A phenylalanine on a helix of GvpU, a gas vesicle protein from Bacillaceae, sits at the centre of the site studied here, with side chains from a 77-residue helical minibinder gathered around its ring. All structures and effects below are computed rather than measured, and come from comparing predicted interfaces.

The target sequence is: MAKDEILSFFVQAANHHDFSTDITLHVKGGLVTGTIISAASYFSNVKDSISEKNDVAKQLKEALKQAEESADTKQSNAEYIHLKNMSAYLAENKTTPANADLLWRGKISEVDGFFLGRISDEE

The starting binder is: SKDAEELAKYARIFRTIWAELKGRGVRGYTSYAAKQIKKLARELQAMLKSGNADVKEFEDKLFAFAQYAGKFMRENQ

Computed backbone of the complex, before any changes:
Amino acid sequence: MAKDEILSFFVQAANHHDFSTDITLHVKGGLVTGTIISAASYFSNVKDSISEKNDVAKQLKEALKQAEESADTKQSNAEYIHLKNMSAYLAENKTTPANADLLWRGKISEVDGFFLGRISDEE
Amino acid sequence: SKDAEELAKYARIFRTIWAELKGRGVRGYTSYAAKQIKKLARELQAMLKSGNADVKEFEDKLFAFAQYAGKFMRENQ
Repeated sequence: MAKDEILSFFVQAANHHDFSTDITLHVKGGLVTGTIISAASYFSNVKDSISEKNDVAKQLKEALKQAEESADTKQSNAEYIHLKNMSAYLAENKTTPANADLLWRGKISEVDGFFLGRISDEE
Repeated sequence: SKDAEELAKYARIFRTIWAELKGRGVRGYTSYAAKQIKKLARELQAMLKSGNADVKEFEDKLFAFAQYAGKFMRENQ
């Protein structure tokens, strides 16, 4: 699929120029809403969510630290949008937990459309 | 030709973001972010009108413009 040049620019701006904005994406017939962050910030947050319980966890955190450190030079990261504080919706139904600090990573080429701003929960 | 194509792409991106900001009323705001947005919009437009804009310089200003756009959106949503 062709990639949206506006989204590609936002991803580049997030990765290299501290750009951040709320955004809502149409993906696979659903909506994903959240705040654009850099690939480096994504890997840092995933790394920090892992407790050092055993050697496997320590190895995973080290790999994520390396991914964080190389994130702005790794060309594949320009193909992905990363979000923090993510919520997902199918039709009118939120499919993610309330008040969760969720992270999300997805391909730019899989986005059908977008708008700036996030969907807020309604009473 | 390559520089011209890249500049045309950046010009489309600029116009899209600028139109969105105008639709959200940025020209009526006096915040620092709004002032920087309007200043950078004038500079970017002037560069396009000059007919000899440096692509790297345009790109750098466009990223600064986007950065203030993000700040404006967060402050006013």

That residue, Phe9, shares its target helix with Glu5, Ile6, Phe10, Gln12 and Ala13. Nearby on the target lie Leu116 and a loop running from His17 to Thr21. The binder meets this surface with its first and third helices. Each step mutates the parent sequence, meaning the best design so far.

What happens with R12N, which replaces an arginine on the binder's first helix that forms a salt bridge with the target's Glu5? The variant is predicted to bind far worse, and the parent sequence is kept. The binder can no longer be placed reliably on the target. Asparagine is short and neutral, so loss of the pairing with Glu5 is the likely cause.

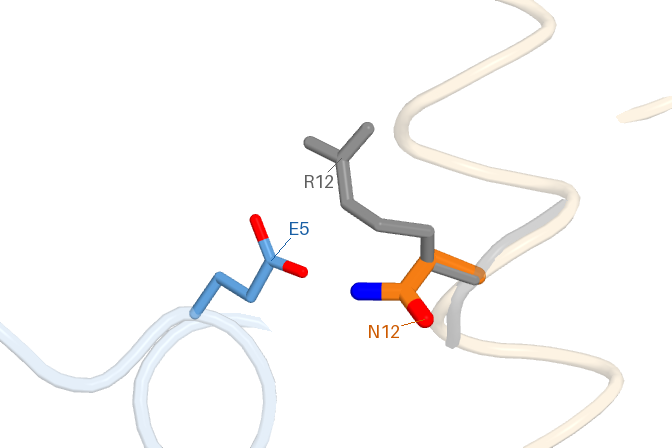
R12N is laid onto the parent's pose beside target Glu5, with the old side chain in gray, the new one in orange and the target in blue. Only one of the repeated predictions is pictured each time, with dashes for its possible hydrogen bonds; the text follows the consensus of the predictions, so the two can differ.

How does the binder fare with I13F and R74S, when its first-helix Ile13 rests against the target's Glu5, Ile6 and Phe9, and its third-helix Arg74 hydrogen-bonds to the backbone of target Ser20? The modelled interaction gets much weaker, with no trustworthy arrangement of the complex, and both mutations are dropped. A phenyl ring may crowd the target helix, or serine may fall short of the loop, but this step cannot separate the two.

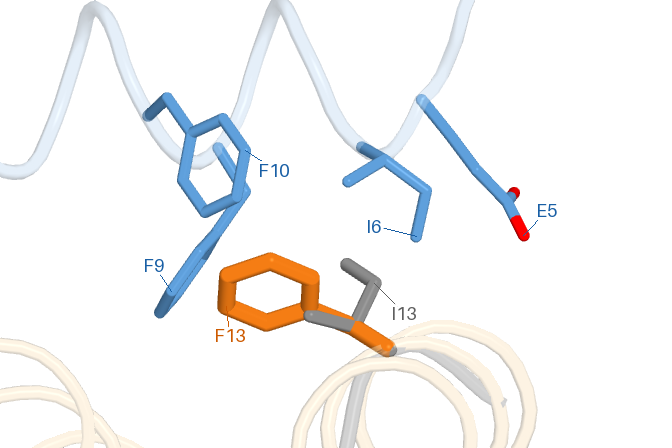
I13F is overlaid on the parent's pose, with target Glu5, Ile6, Phe9 and Phe10.

What if the same isoleucine is trimmed by I13V, while Q67I replaces a third-helix glutamine that hydrogen-bonds to the backbone of target His17? Predicted binding is about the same, so the parent sequence stays. Val13 keeps the target's Ile6 and Phe9 but lets go of Glu5, while Ile67 lies against its His17 and Phe19. Both mutations could be neutral, or their effects could cancel.

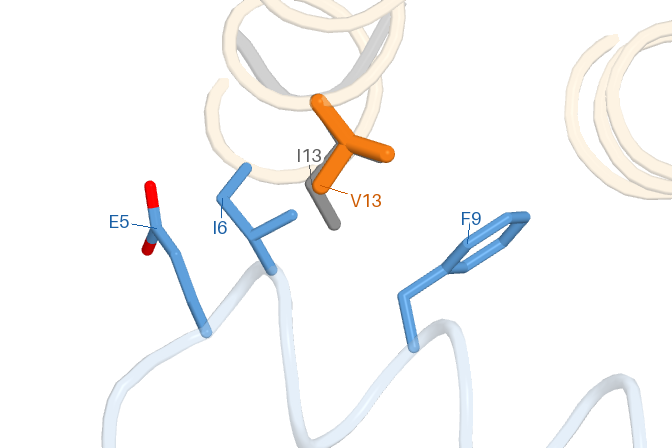
I13V is shown with target Glu5, Ile6 and Phe9.

What comes of I37V in the second helix and V55L in the third, where neither original residue keeps a lasting contact with the target? The pair is expected to enhance affinity, and both enter the parent sequence. The new residues also stay off the target, but the binder's Glu20, Gln67 and Arg74 now rest against target Leu116, Asp18 and Ser20, respectively. The helices may settle differently against one another, though neither mutation can be credited alone.

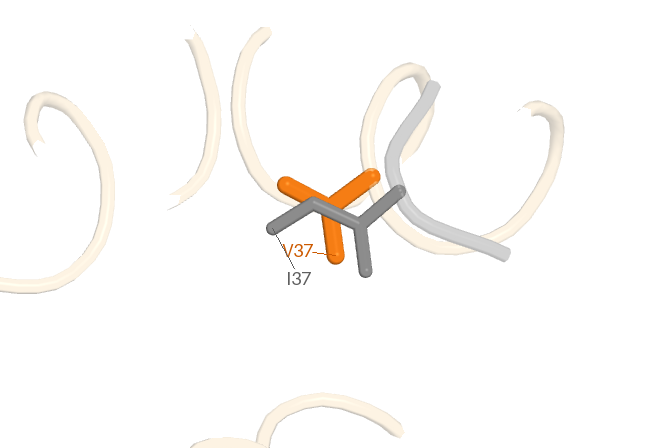
I37V is shown with no target residue close enough to be drawn.

How do I13T and A66L play out, given that the binder's Ile13 now touches target Ile6 and Phe9, and its third-helix Ala66 meets target Phe9 and Phe19? This variant is predicted to bind far worse and is set aside. Its position on the target is too uncertain for contacts to be read. Threonine brings a hydroxyl into a nonpolar patch and leucine needs more room than alanine, so either could be responsible.

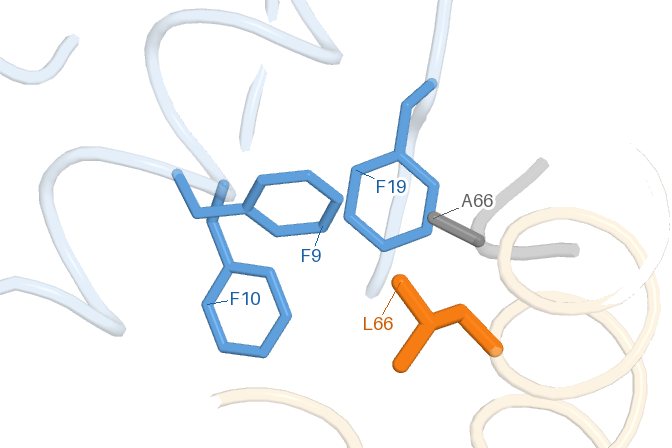
A66L is shown among target Phe9, Phe10 and Phe19.

What does R12L do, putting a hydrophobic side chain in place of the arginine paired with target Glu5? It is expected to reduce affinity sharply and is not kept. No dependable bound structure emerges. Leucine can mimic part of arginine's hydrocarbon stem but not its charged tip, which suggests that nonpolar bulk is not enough here.

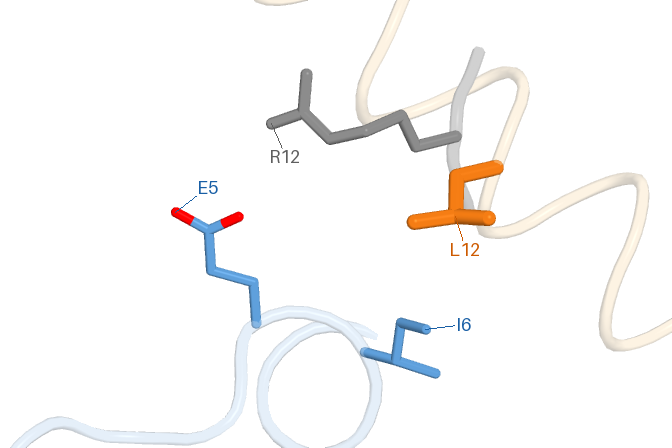
R12L appears next to target Glu5 and Ile6.

How do I13V and Q67I behave in the current parent sequence, where Ile13 contacts the target's Ile6 and Phe9 and Gln67 leans on its Asp18? This time the modelled interaction gets weaker, and the pair is left behind. Val13 keeps the same partners, Ile67 touches target His17, and the binder's Tyr10 reaches Phe9. However, binder Ile17 leaves Phe9, and binder Arg24 loses its hydrogen bond to the backbone of target Leu116. Those losses may explain why a pair tolerated in one background is costly in another.

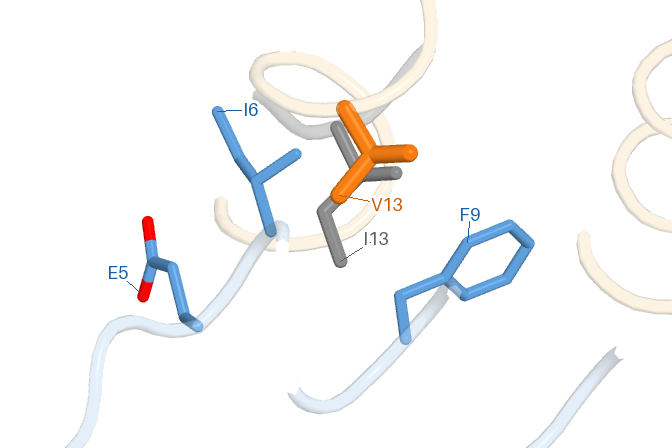
I13V is seen against target Glu5, Ile6 and Phe9.

What about R12K, which exchanges the arginine bridging to target Glu5 for another positively charged residue? The variant is predicted to bind far worse, and arginine is retained. Once more the binder has no reliable placement. Charge alone seems insufficient, and the site probably needs arginine's reach and its flat guanidinium group, which can offer a carboxylate two hydrogen bonds at once.

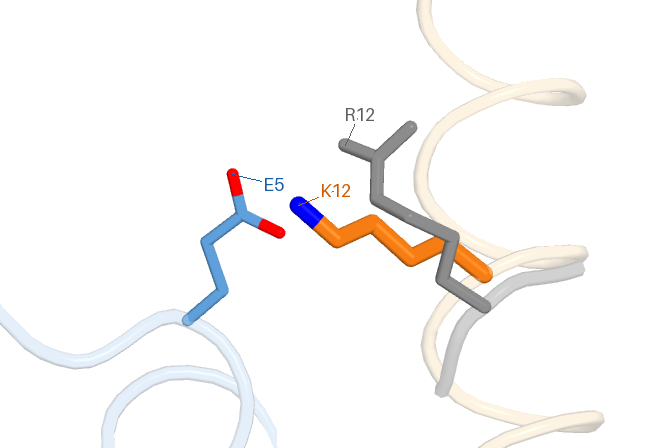
R12K is shown beside target Glu5.

What follows from G70T, which adds a side chain where a third-helix glycine only grazes the target's Phe19, Ser20 and Thr21? The mutation is expected to reduce affinity greatly, so glycine stays. Thr70 presses against Phe19 and Ser20 and hydrogen-bonds to the Ser20 backbone. Meanwhile, binder Ile17 and Gln67 part from target Phe9 and Asp18, and the hydrogen bond from binder Arg24 to target Leu116 disappears. The added bulk probably props the binder away from the target, gaining local contacts at the expense of the wider fit.

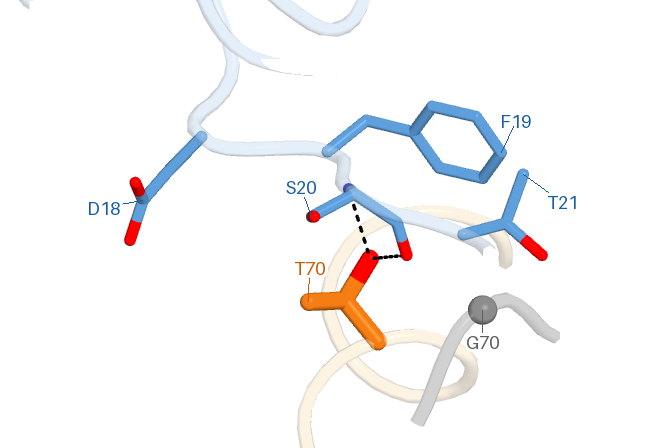
G70T faces target Asp18, Phe19, Ser20 and Thr21.

What is the effect of F63N, at a third-helix phenylalanine that lies across the target's Phe9, Gln12, Ala13 and His17? The modelled interaction gets much weaker, and the parent sequence is unchanged. The prediction no longer settles on a credible complex. A small polar amide presumably cannot cover the surface that the aromatic ring buries.

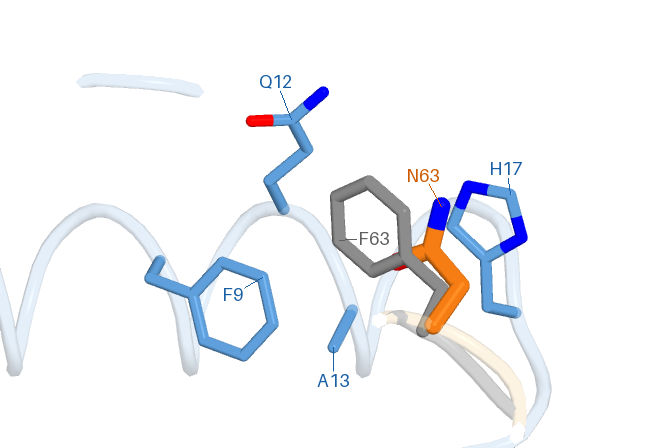
F63N is superimposed on the parent's pose, with target Phe9, Gln12, Ala13 and His17.

Where does M73L lead, replacing a third-helix methionine that rests on target Leu116? The variant is predicted to bind better and becomes the parent sequence. Leu73 only brushes the target's Thr21 and Leu116, so the contacts do not explain the gain. A shorter, less flexible side chain may simply be easier to accommodate here.

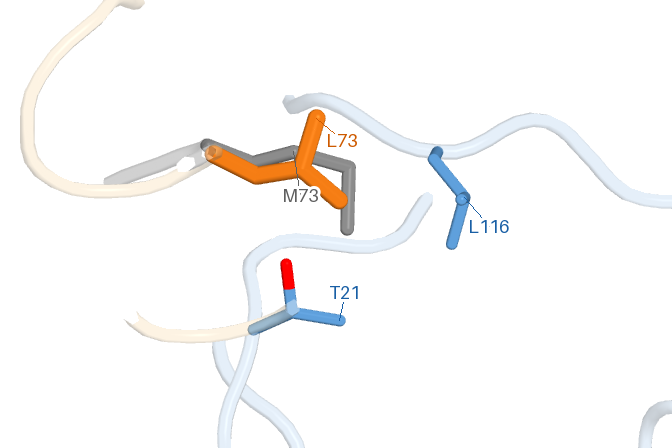
M73L is shown near target Thr21 and Leu116.

What if F63Y adds a hydroxyl to the binder ring that covers target Phe9, Gln12, Ala13 and His17? The modelled interaction is essentially unchanged, and the parent sequence keeps its phenylalanine. Tyr63 meets the same target residues, suggesting that the ring does the work and the hydroxyl is merely tolerated.

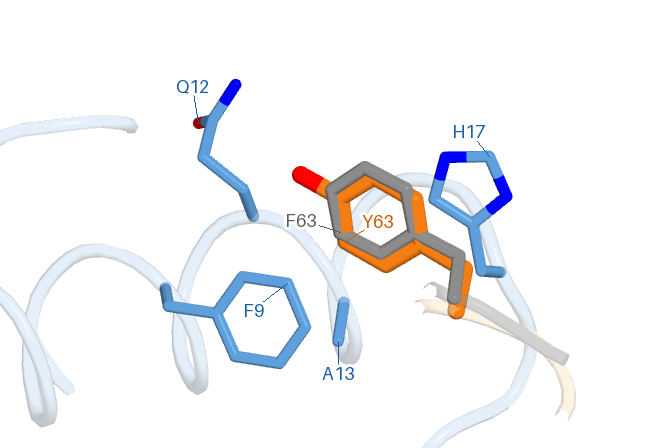
F63Y lies alongside target Phe9, Gln12, Ala13 and His17.

How does A66L fare on its own, at an alanine that currently touches target Phe9? It is expected to reduce affinity steeply and is discarded. Leu66 reaches target Phe9, Phe10 and Phe19, while binder Tyr10 and Arg24 settle against target Phe9 and Leu116, respectively. Binder Gln67 trades target Asp18 for a hydrogen bond to the His17 backbone, and binder Ile17 loses Phe9. Leucine seems to wedge into the aromatic cluster and displace its neighbour, so more contacts need not mean a better fit.

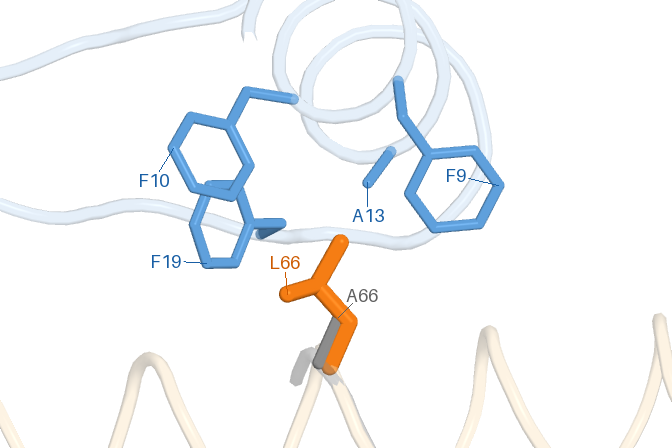
A66L is seen with target Phe9, Phe10, Ala13 and Phe19.

What results from Q67V, at the binder glutamine leaning on target Asp18? The modelled interaction gets stronger, and valine joins the parent sequence. Val67 lies against the target's His17 and Phe19, and binder Arg24 now also rests on target Leu116. A compact nonpolar side chain plausibly suits the two rings of this loop. Isoleucine brings no gain in earlier steps, but it always comes with I13V and in other backgrounds, so the two cannot be compared directly.

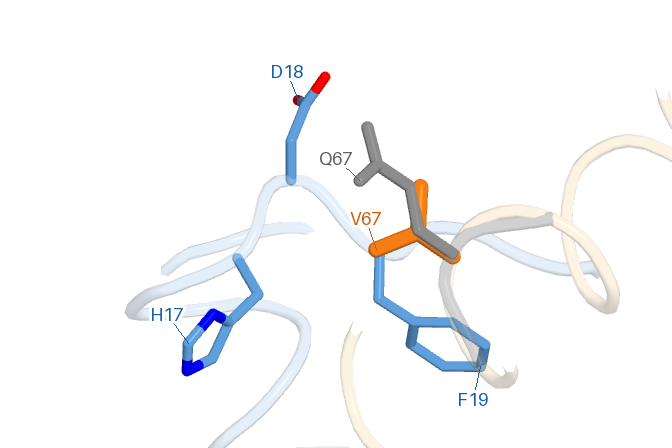
Q67V faces target His17, Asp18 and Phe19.

What does L62A change, shortening a third-helix leucine that touches target Phe9? Predicted binding stays about level, and the mutation is not carried forward. Ala62 still reaches Phe9, while binder Ile13 gains target Glu5 and loses Ile6. The outer part of the leucine apparently contributes little.

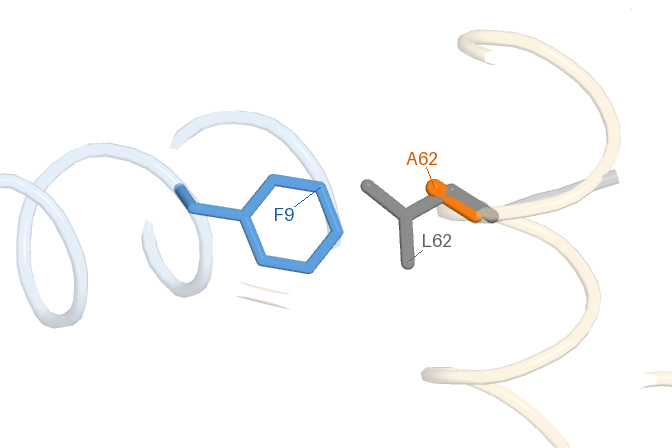
L62A is shown next to target Phe9.

How does the binder respond to F63Q, which puts glutamine in place of the ring spanning target Phe9, Gln12, Ala13 and His17? It is predicted to bind far worse, and phenylalanine stays. Gln63 still meets Phe9, Ala13 and His17 but not Gln12, the binder shifts on the target, and its Arg24 stops resting against target Leu116. As with asparagine, an amide is probably a poor substitute for a broad aromatic face.

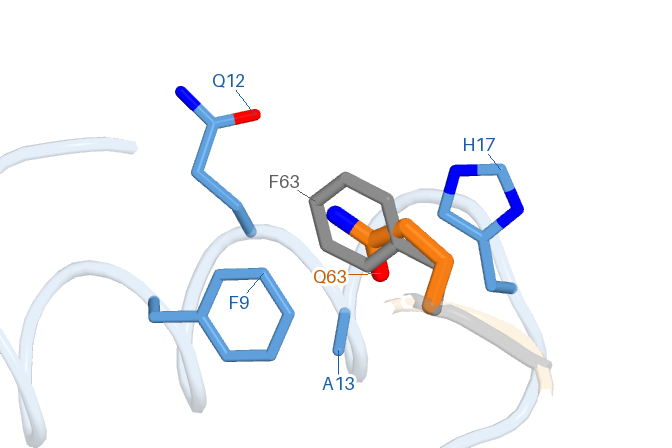
F63Q appears with target Phe9, Gln12, Ala13 and His17.

The best design overall carries I37V, V55L, Q67V and M73L. It is predicted to bind far better than the starting binder, and its interface is modelled with confidence.

Its sequence is: SKDAEELAKYARIFRTIWAELKGRGVRGYTSYAAKQVKKLARELQAMLKSGNADLKEFEDKLFAFAVYAGKFLRENQ

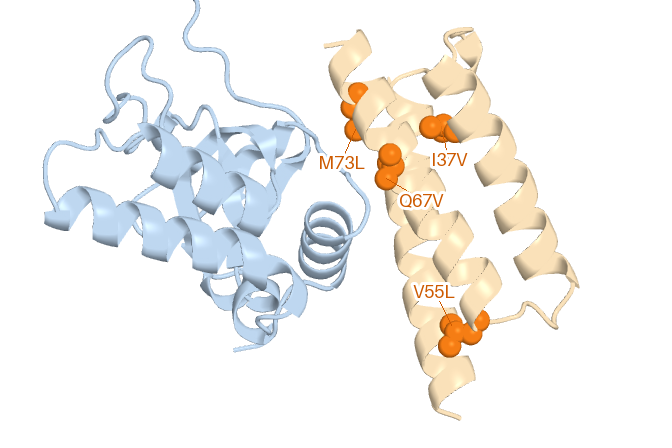
The whole final complex is shown with the target in pale blue, the binder in pale orange and the side chains that differ from the start as orange spheres.

The predictions favor a binder that surrounds target Phe9 with closely fitted, largely nonpolar side chains, here Tyr10, Ile13, Ile17, Leu62, Phe63 and Ala66. Binder position 63 needs an aromatic ring, either phenylalanine or tyrosine, whereas position 62 tolerates alanine. Position 12 needs arginine opposite target Glu5, and even lysine does not stand in for it. Isoleucine is the safest choice at position 13, although its replacements appear only alongside other mutations.

Toward the target loop and Leu116, the predictions favor valine at binder position 67 and leucine at 73, and away from the interface they favor Val37 and Leu55 as a pair. They disfavor polar amides at position 63 and added bulk at Ala66 or Gly70, where small residues seem to let both binder helices lie close to the target.